# A nanobody against an ABM domain-containing protein

The target, an ABM domain-containing protein from the Terrabacteria group: MLHVRFQRVRPDKVERLRAWMTELAGRADEVRETFAQEGVHAEKAWLIHTADGVVLAYALIVDDIDAAFAAHRASTLPIDHEHAAVMQEIDGGPLDVEQIWEMLAKE

The starting nanobody: QVQLQESGGGLVQAGGSLRLSCAASGSSVSDLDIGWYRQAPGKQRELVAVIAGKYIIYADSVKGRFTISRDNAKNTVYLQMDSLRPEDTAVYYCNAALDYKSGREYWGQGTQVTVSS

Backbone model:
């Protein structure tokens, strides 16, 4: 399944988030391990720069988002605890986002 | 703004039972991932149980003894704790998270559970 979400990034934490994503790229084996725990198959993230601030767009291909979330919350992997701490640090709040279309090519 | 209030803690003898409640306001519990955590003196906070949609996960140390459940009509999540042991003594915290890995989560103030031998 495709899951996409958006959140604001605190303006003074954008570079912290970039640094963390760079670090994750260097820890690919750990990332693959947590992906396996969560049933995540692909993940991509963007920073969207607007006049009103920076938005993180976060997309993943996942078996079940609720199961992935529960697995993340139960994880004992250090990378997952580090990621949770970074996301708490950088979170600038929600956006009012409306999904207006979705179609799957296969049943 | 989500707010959580725990209740139901107290003193109980080993082998006894308690039911903790986590009453939510500001959002429906059906829209939240709700977890129970506990922290004993001198230890790190640890996961006890999580309910996320239809999925439930328990820590190995409480499987078969604790049951997490959700009552949408009362906007409340429960932790039924049976066959309590002295090592279950801790402050129990309810935690709600809105979105997968967003960093947005809310904590209750905690409720003390003390299990005497």
């Amino acid at each position: 399944m495709l899951h996409v979400r958006f959140q604001r990034v605190r303006p003074d934490k954008v570079e912290r988030l970039r640094a963390w994503m760079t670090e994750l790229a260097g820890r690919a084996d750990e990332v693959r391990e947590t992906f396996a725990q969560e049933g995540v198959h692909a993940e991509k993230a963007w920073l969207i720069h607007t006049a009103d601030g920076v938005v993180l767009a976060y997309a993943l291909i996942v078996d079940d988002i609720d199961a992935a979330f529960a697995a993340h919350r139960a994880s004992t992997l250090p990378i997952d605890h580090e990621h949770a701490a970074v996301m708490q640090e950088i979170d600038g709040g929600p956006l009012d986002v409306e999904q207006i279309w979705e179609m799957l090519a296969k049943e | 703004q989500v707010q959580l209030q725990e209740s139901g803690g107290g003193l109980v003898q080993a082998g006894g039972s308690l039911r903790l409640s986590c009453a939510a306001s500001g959002s429906s519990v059906s829209d939240l991932d709700i977890g129970w955590y506990r922290q004993a003196p001198g230890k790190q906070r640890e996961l006890v149980a999580v309910i996320a949609g239809k999925y439930i996960i328990y820590a190995d140390s409480v499987k078969g003894r604790f049951t997490i459940s959700r009552d949408n009509a009362k906007n409340t999540v429960y932790l039924q704790m049976d066959s309590l042991r002295p090592e279950d003594t801790a402050v129990y915290y309810c935690n709600a998270a809105l979105d997968y890995k967003s960093g947005r989560e809310y904590w209750g103030q905690g409720t003390q559970v003390t299990v005497s031998s």

Numbering ran sequentially along each chain, with no antibody scheme. Every structure and outcome here was computed, and no binding was measured.

The site spanned two kinds of surface. The nanobody's CDR3 lay against target strands carrying Arg5, Gln7, Tyr58 and Leu60, and reached out to Glu38 and Asp91. CDR1, CDR2 and part of the framework faced the target's helical stretch from Ile65 to Ala74. A script chose the edits, always applying them to the running best, which at first was the starting nanobody.

## CDR3 and its neighbouring loops

We began with Tyr100Met, and the predicted interaction suffered badly. The binder's tyrosine had nestled among the target's Tyr58, Leu60, Ile65, Ala68 and Phe69, hydrogen bonding to Glu38 and, through its backbone, to Arg5. With methionine, the complex could not be placed reliably. A flexible chain probably could not replace a broad ring with a polar tip.

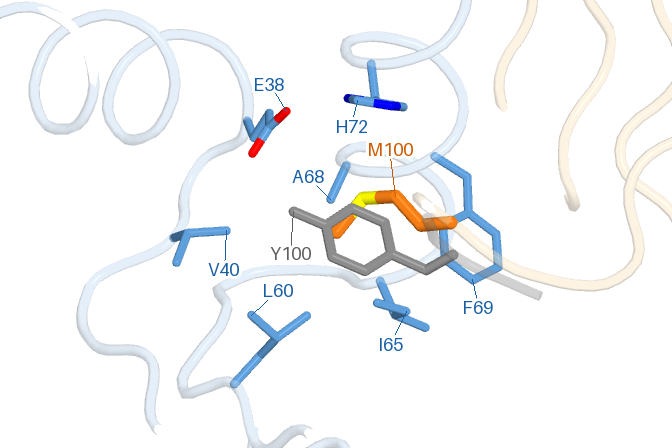
Tyr100Met beside Glu38, Leu60 and Phe69, with the old side chain gray, the new one orange and target residues blue. Dashes in these pictures mark polar contacts in a single prediction; only those that persist from model to model count as bonds in the text.

Gly53Met was compared with the running best, and its predicted binding was judged equivalent. The glycine had grazed the target's Asp66, while methionine found no lasting partner. Elsewhere, the binder's Tyr37 gained a hydrogen bond to the target's Arg73 backbone, and its Val50 lost touch with the target's Ala70. The edit was not kept.

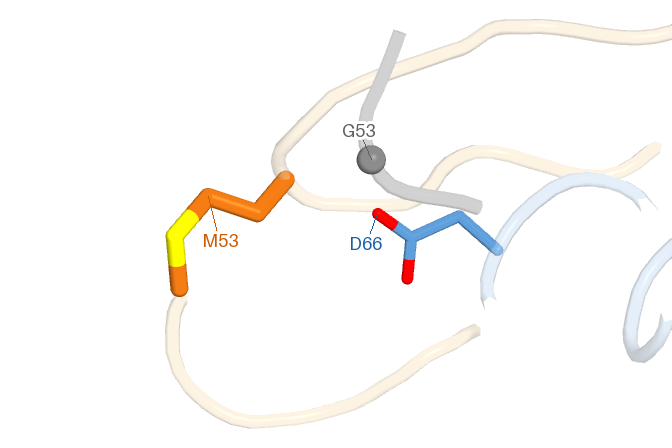
Gly53Met near the target's Asp66.

Judged against the running best, Gly35Val, Asp99Phe and Gly103Glu together conferred greatly diminished predicted binding. The aspartate had rested against the target's Arg5, and the glycines had lain close to its Arg73 and to its Met87 and Gln88, respectively. No dependable arrangement emerged. Crowding was plausible, since every edit added bulk, but none could be singled out.

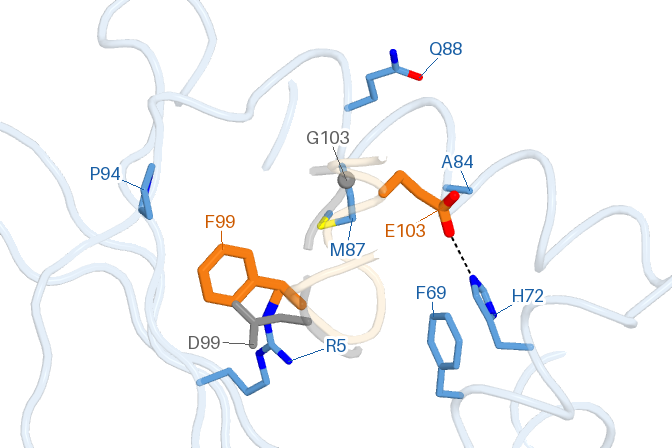
Asp99Phe and Gly103Glu near the target's Arg5, Met87 and Gln88.

My read on Glu105Asp was probably no real difference in predicted affinity. The binder's glutamate had formed a salt bridge with the target's Arg73, which the shorter aspartate did not maintain. That bridge apparently contributed little, and the running best stood.

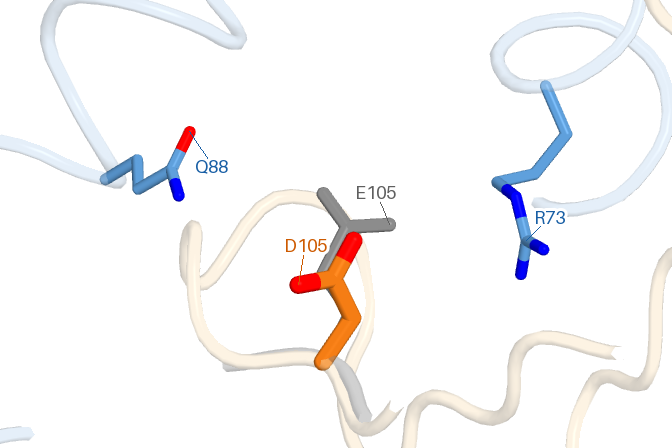
Glu105Asp with the target's Arg73 and Gln88.

With Ile57Thr, Asp99Glu and Lys101His, the modelled interaction suffered. Originally, Ile57 had covered the target's Ala70 and Ala74, Asp99 had met its Arg5, and Lys101 had formed a salt bridge with its Glu38. The variant's position was uncertain, so the contacts could not reveal the cause.

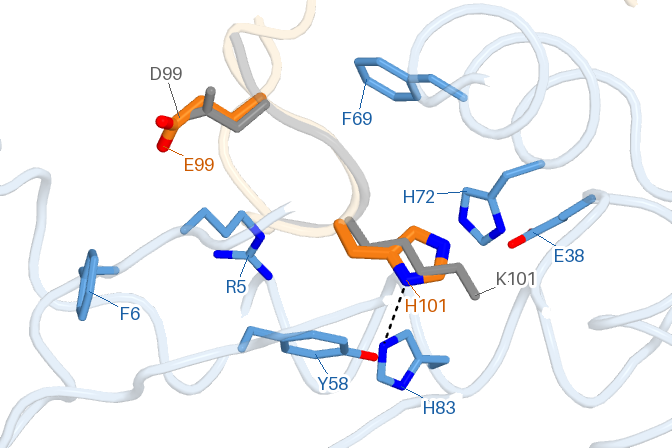
Lys101His and Asp99Glu near the target's Arg5, Glu38 and His72.

The variant with Tyr55Phe, Ser102Thr and Arg104Tyr was predicted to bind far worse than the running best. Tyr55 had hydrogen bonded to the target's Asp64, the Ser102 backbone to its Gln7, and Arg104 had paired with its Asp91. No convincing complex resulted. Phenylalanine lacked the hydroxyl and tyrosine the charge, though neither loss was tested alone.

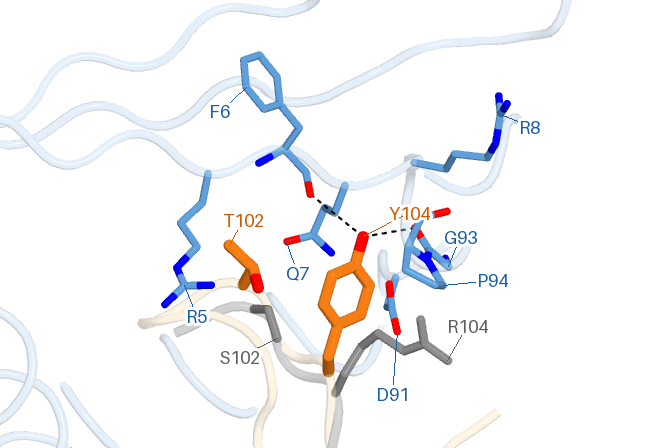
Arg104Tyr and Ser102Thr near the target's Gln7, Asp91 and Pro94.

Against the running best, Ile34Ser, Asn95Asp and Gly103Asp brought a steep fall in predicted binding. The binder's Asn95 had hydrogen bonded to the target's Arg73, while Ile34 and Gly103 had made only glancing contact. An acid near arginine might have sounded attractive, yet the binder found no clear seat. Replacing Ile34, usually a core residue in nanobodies, may also have unsettled the fold.

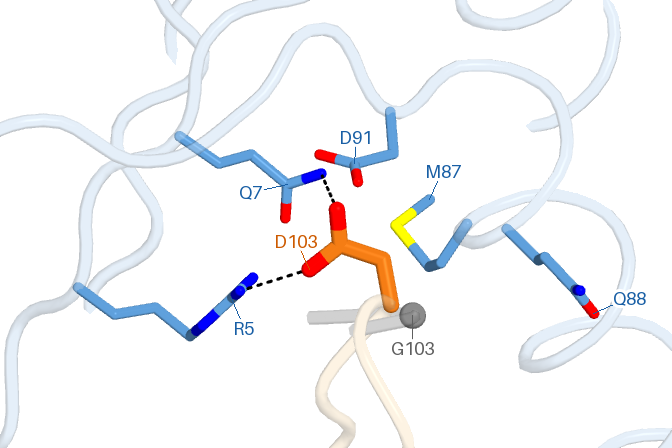
Gly103Asp near the target's Met87, Gln88 and Asp91.

## CDR3 along the strands, and the turn of CDR2

I read Gly103Tyr as a probable loss in predicted affinity. The glycine had skimmed the target's Met87 and Gln88, and with tyrosine the placement became unreliable. This edit came alone, suggesting that a large ring suited neither the space nor the loop's shape.

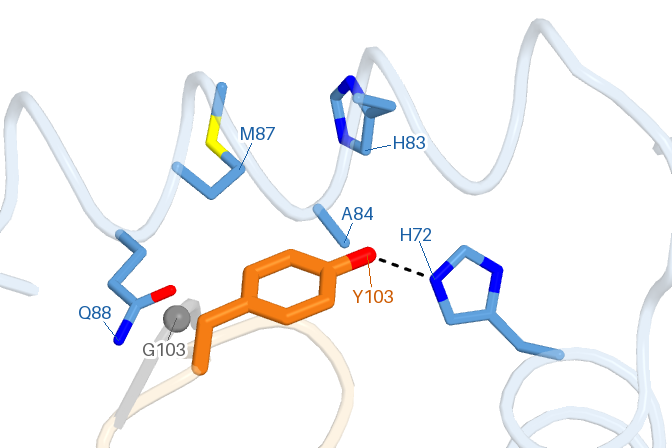
Gly103Tyr beside the target's His83, Met87 and Gln88.

With Asp99Tyr, the computed interaction suffered. The binder's aspartate had lain against the target's Arg5, and the variant had no trustworthy docking. A small acid probably suited that positive neighbour better than a bulky neutral ring.

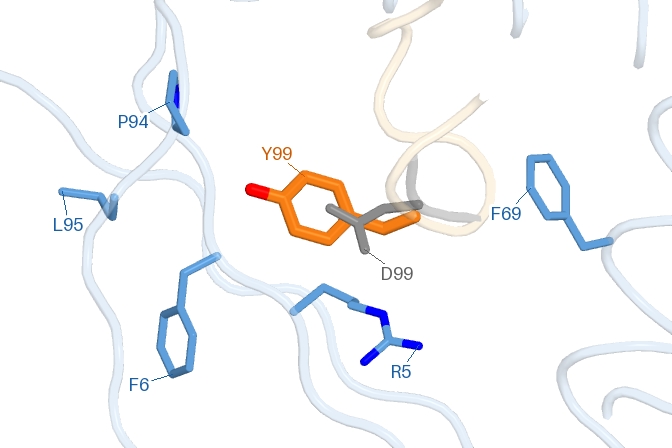
Asp99Tyr near the target's Arg5, Phe69 and Pro94.

Lys54Ser was weighed against the running best, and its expected binding came out about the same. Neither side chain held a persistent contact with the target, which fitted the lack of effect. Lysine stayed.

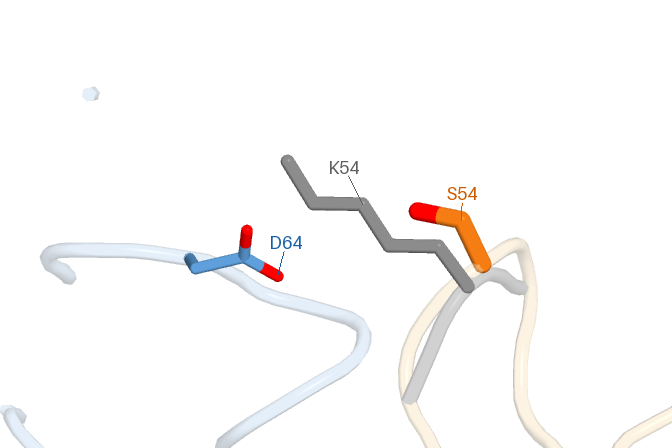
Lys54Ser near the target's Asp64.

## The helical face and the flank of CDR3

Relative to the running best, Gly35Trp, Asn95Trp and Ala97Leu sharply diminished predicted binding. The original small residues had faced the target's Arg73 and Phe69, with Asn95 supplying hydrogen bonds to the arginine. The complex was left poorly defined. So much added bulk may have held the helix away.

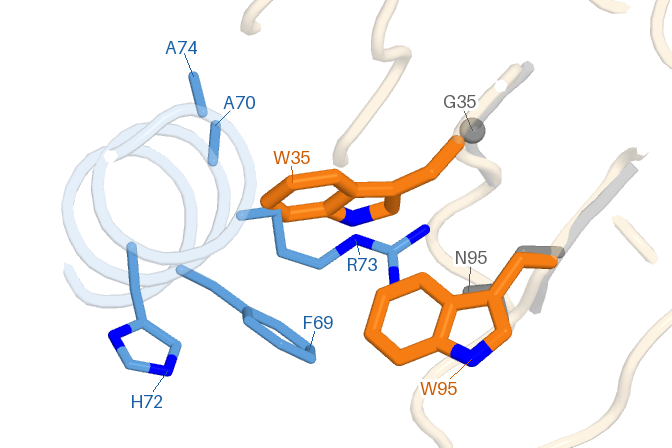
Asn95Trp and Gly35Trp, laid onto the earlier design's pose, beside the target's Phe69 and Arg73.

For Asp33Leu, Ile34Lys and Ser102Gln, my read was probably a loss in modelled affinity. Asp33 had touched the target's Phe69 near its like-charged Asp66, Ile34 had brushed its Arg73, and the Ser102 backbone had bonded to its Gln7. No firm geometry emerged. Any relief from removing the acid could have been masked by putting lysine at a normally buried position.

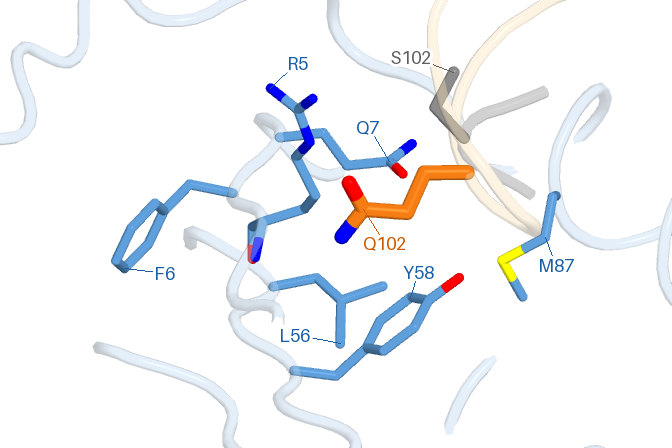
Ser102Gln near the target's Arg5, Gln7 and Tyr58.

With Asn95Asp, Gly103Ser and Arg104Thr, the predicted interaction suffered heavily. The edits changed the binder's partners for the target's Arg73 and Asp91, along with the glycine near its Met87, and the fit became indeterminate. Both designs containing Asn95Asp had now fared very poorly, but both had also altered position 103.

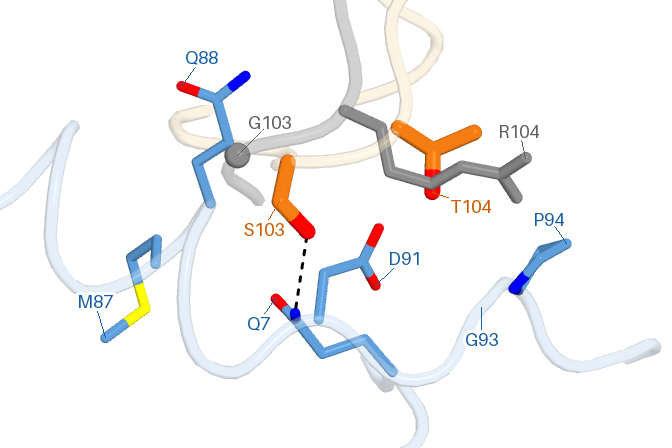
Gly103Ser and Arg104Thr near the target's Gln88, Asp91 and Pro94.

Asp33Ser was set against the running best, and its predicted binding was judged far better. Serine kept the contact with the target's Phe69, removed the negative charge near its Asp66, and gained side-chain and backbone hydrogen bonds with its Arg73. The binder's Ala52 also settled against the target's Phe69 and Ala70, while Val50 left Ala70. I inferred that a small, neutral, polar residue eased repulsion and let the helix sit more snugly. This became the running best.

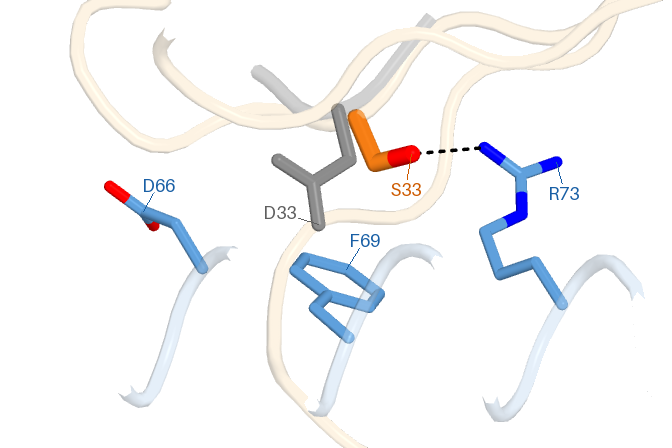
Asp33Ser with the target's Asp66, Phe69 and Arg73.

## The tip of CDR3 and its surroundings

Judged against that serine design, Ile57Lys, Lys101Gly and Gly103Pro conferred improved predicted binding. Lys57 still covered the target's Ala70 and Ala74, presumably with its hydrocarbon stem. Gly101 gave up the salt bridge to the target's Glu38 and contacts with its His72 and His83, but kept the backbone bond to its Arg5. Pro103 fitted against the target's Gln7, Met87, Gln88 and Asp91, where glycine had made little contact.

Nearby, the binder's Asp99 gained a hydrogen bond to the target's His3 and Tyr100 reached its His72, while Ser102 lost its bond to Gln7. Proline may have filled space and braced the loop, but the credit belonged to the group. All three edits were carried forward.

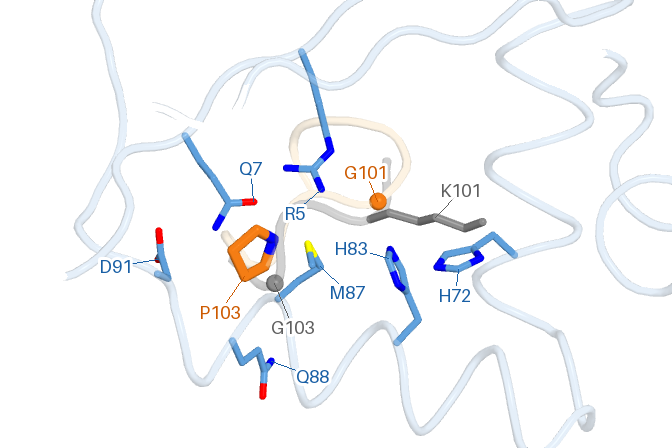
Lys101Gly and Gly103Pro near the target's Arg5, Gln7, Met87 and Gln88.

My read on Leu98Val, Tyr100Trp and Arg104His was probably a gain in predicted affinity. Valine, like leucine, only brushed the target's Phe69. Tryptophan kept the hydrogen bonds to the target's Arg5 and Glu38, sat in the same hydrophobic pocket and regained contact with its Tyr58. Unlike methionine, it offered both a ring and a hydrogen-bond donor. His104 traded the salt bridge with the target's Asp91 for a hydrogen bond and lay against its Gly93 and Pro94. The edits were kept together, their separate effects unknown.

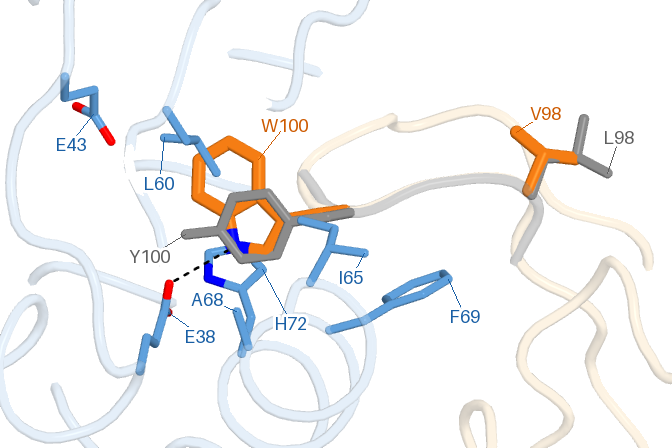
Tyr100Trp and Leu98Val near the target's Glu38, Leu60, Phe69 and His72.

## What this target wants

That last design was the overall best, predicted to bind far better than the start, with a confidently modelled interface. It carried Asp33Ser, Ile57Lys, Leu98Val, Tyr100Trp, Lys101Gly, Gly103Pro and Arg104His.

Its sequence: QVQLQESGGGLVQAGGSLRLSCAASGSSVSDLSIGWYRQAPGKQRELVAVIAGKYIKYADSVKGRFTISRDNAKNTVYLQMDSLRPEDTAVYYCNAAVDWGSPHEYWGQGTQVTVSS

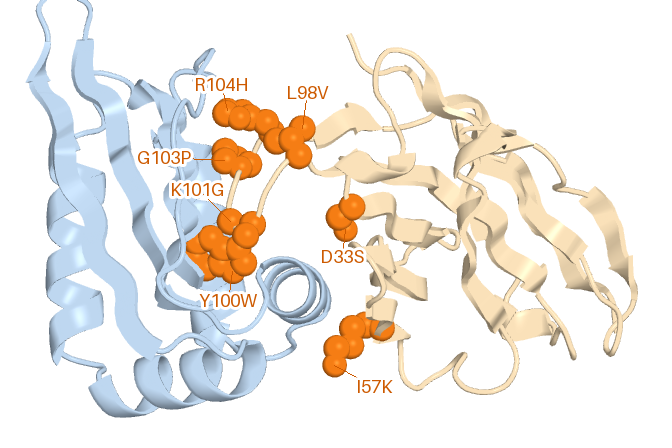
The final complex, with the target pale blue, the binder pale orange and side chains that differ from the start as orange spheres.

The predictions favored an aromatic hydrogen-bond donor at binder position 100, filling the pocket by the target's Leu60, Ile65 and Phe69 and reaching its Glu38. Around it, they favored Asp99 beside the target's His3 and Arg5, and backbone bonds from positions 100 and 101 to that arginine. Compact Pro103 against the target's Met87 and Gln88, and His104 bonding to its Asp91, were favored within combined edits.

Along the helix, the clearest preference was for small, neutral serine at binder position 33, joining Tyr37 and Asn95 in hydrogen bonding to the target's Arg73. The binder's Tyr55 bonded to the target's Asp64, its alanines at 52 and 97 met Phe69, and a long side chain at 57 covered Ala70 and Ala74.

The predictions argued against an acid at binder position 33, methionine at 100, tyrosine at 99 or 103 and, less certainly, bulk at 35, 95 and 97. Overall, they favored close fit and well-placed hydrogen bonds over preserving every salt bridge.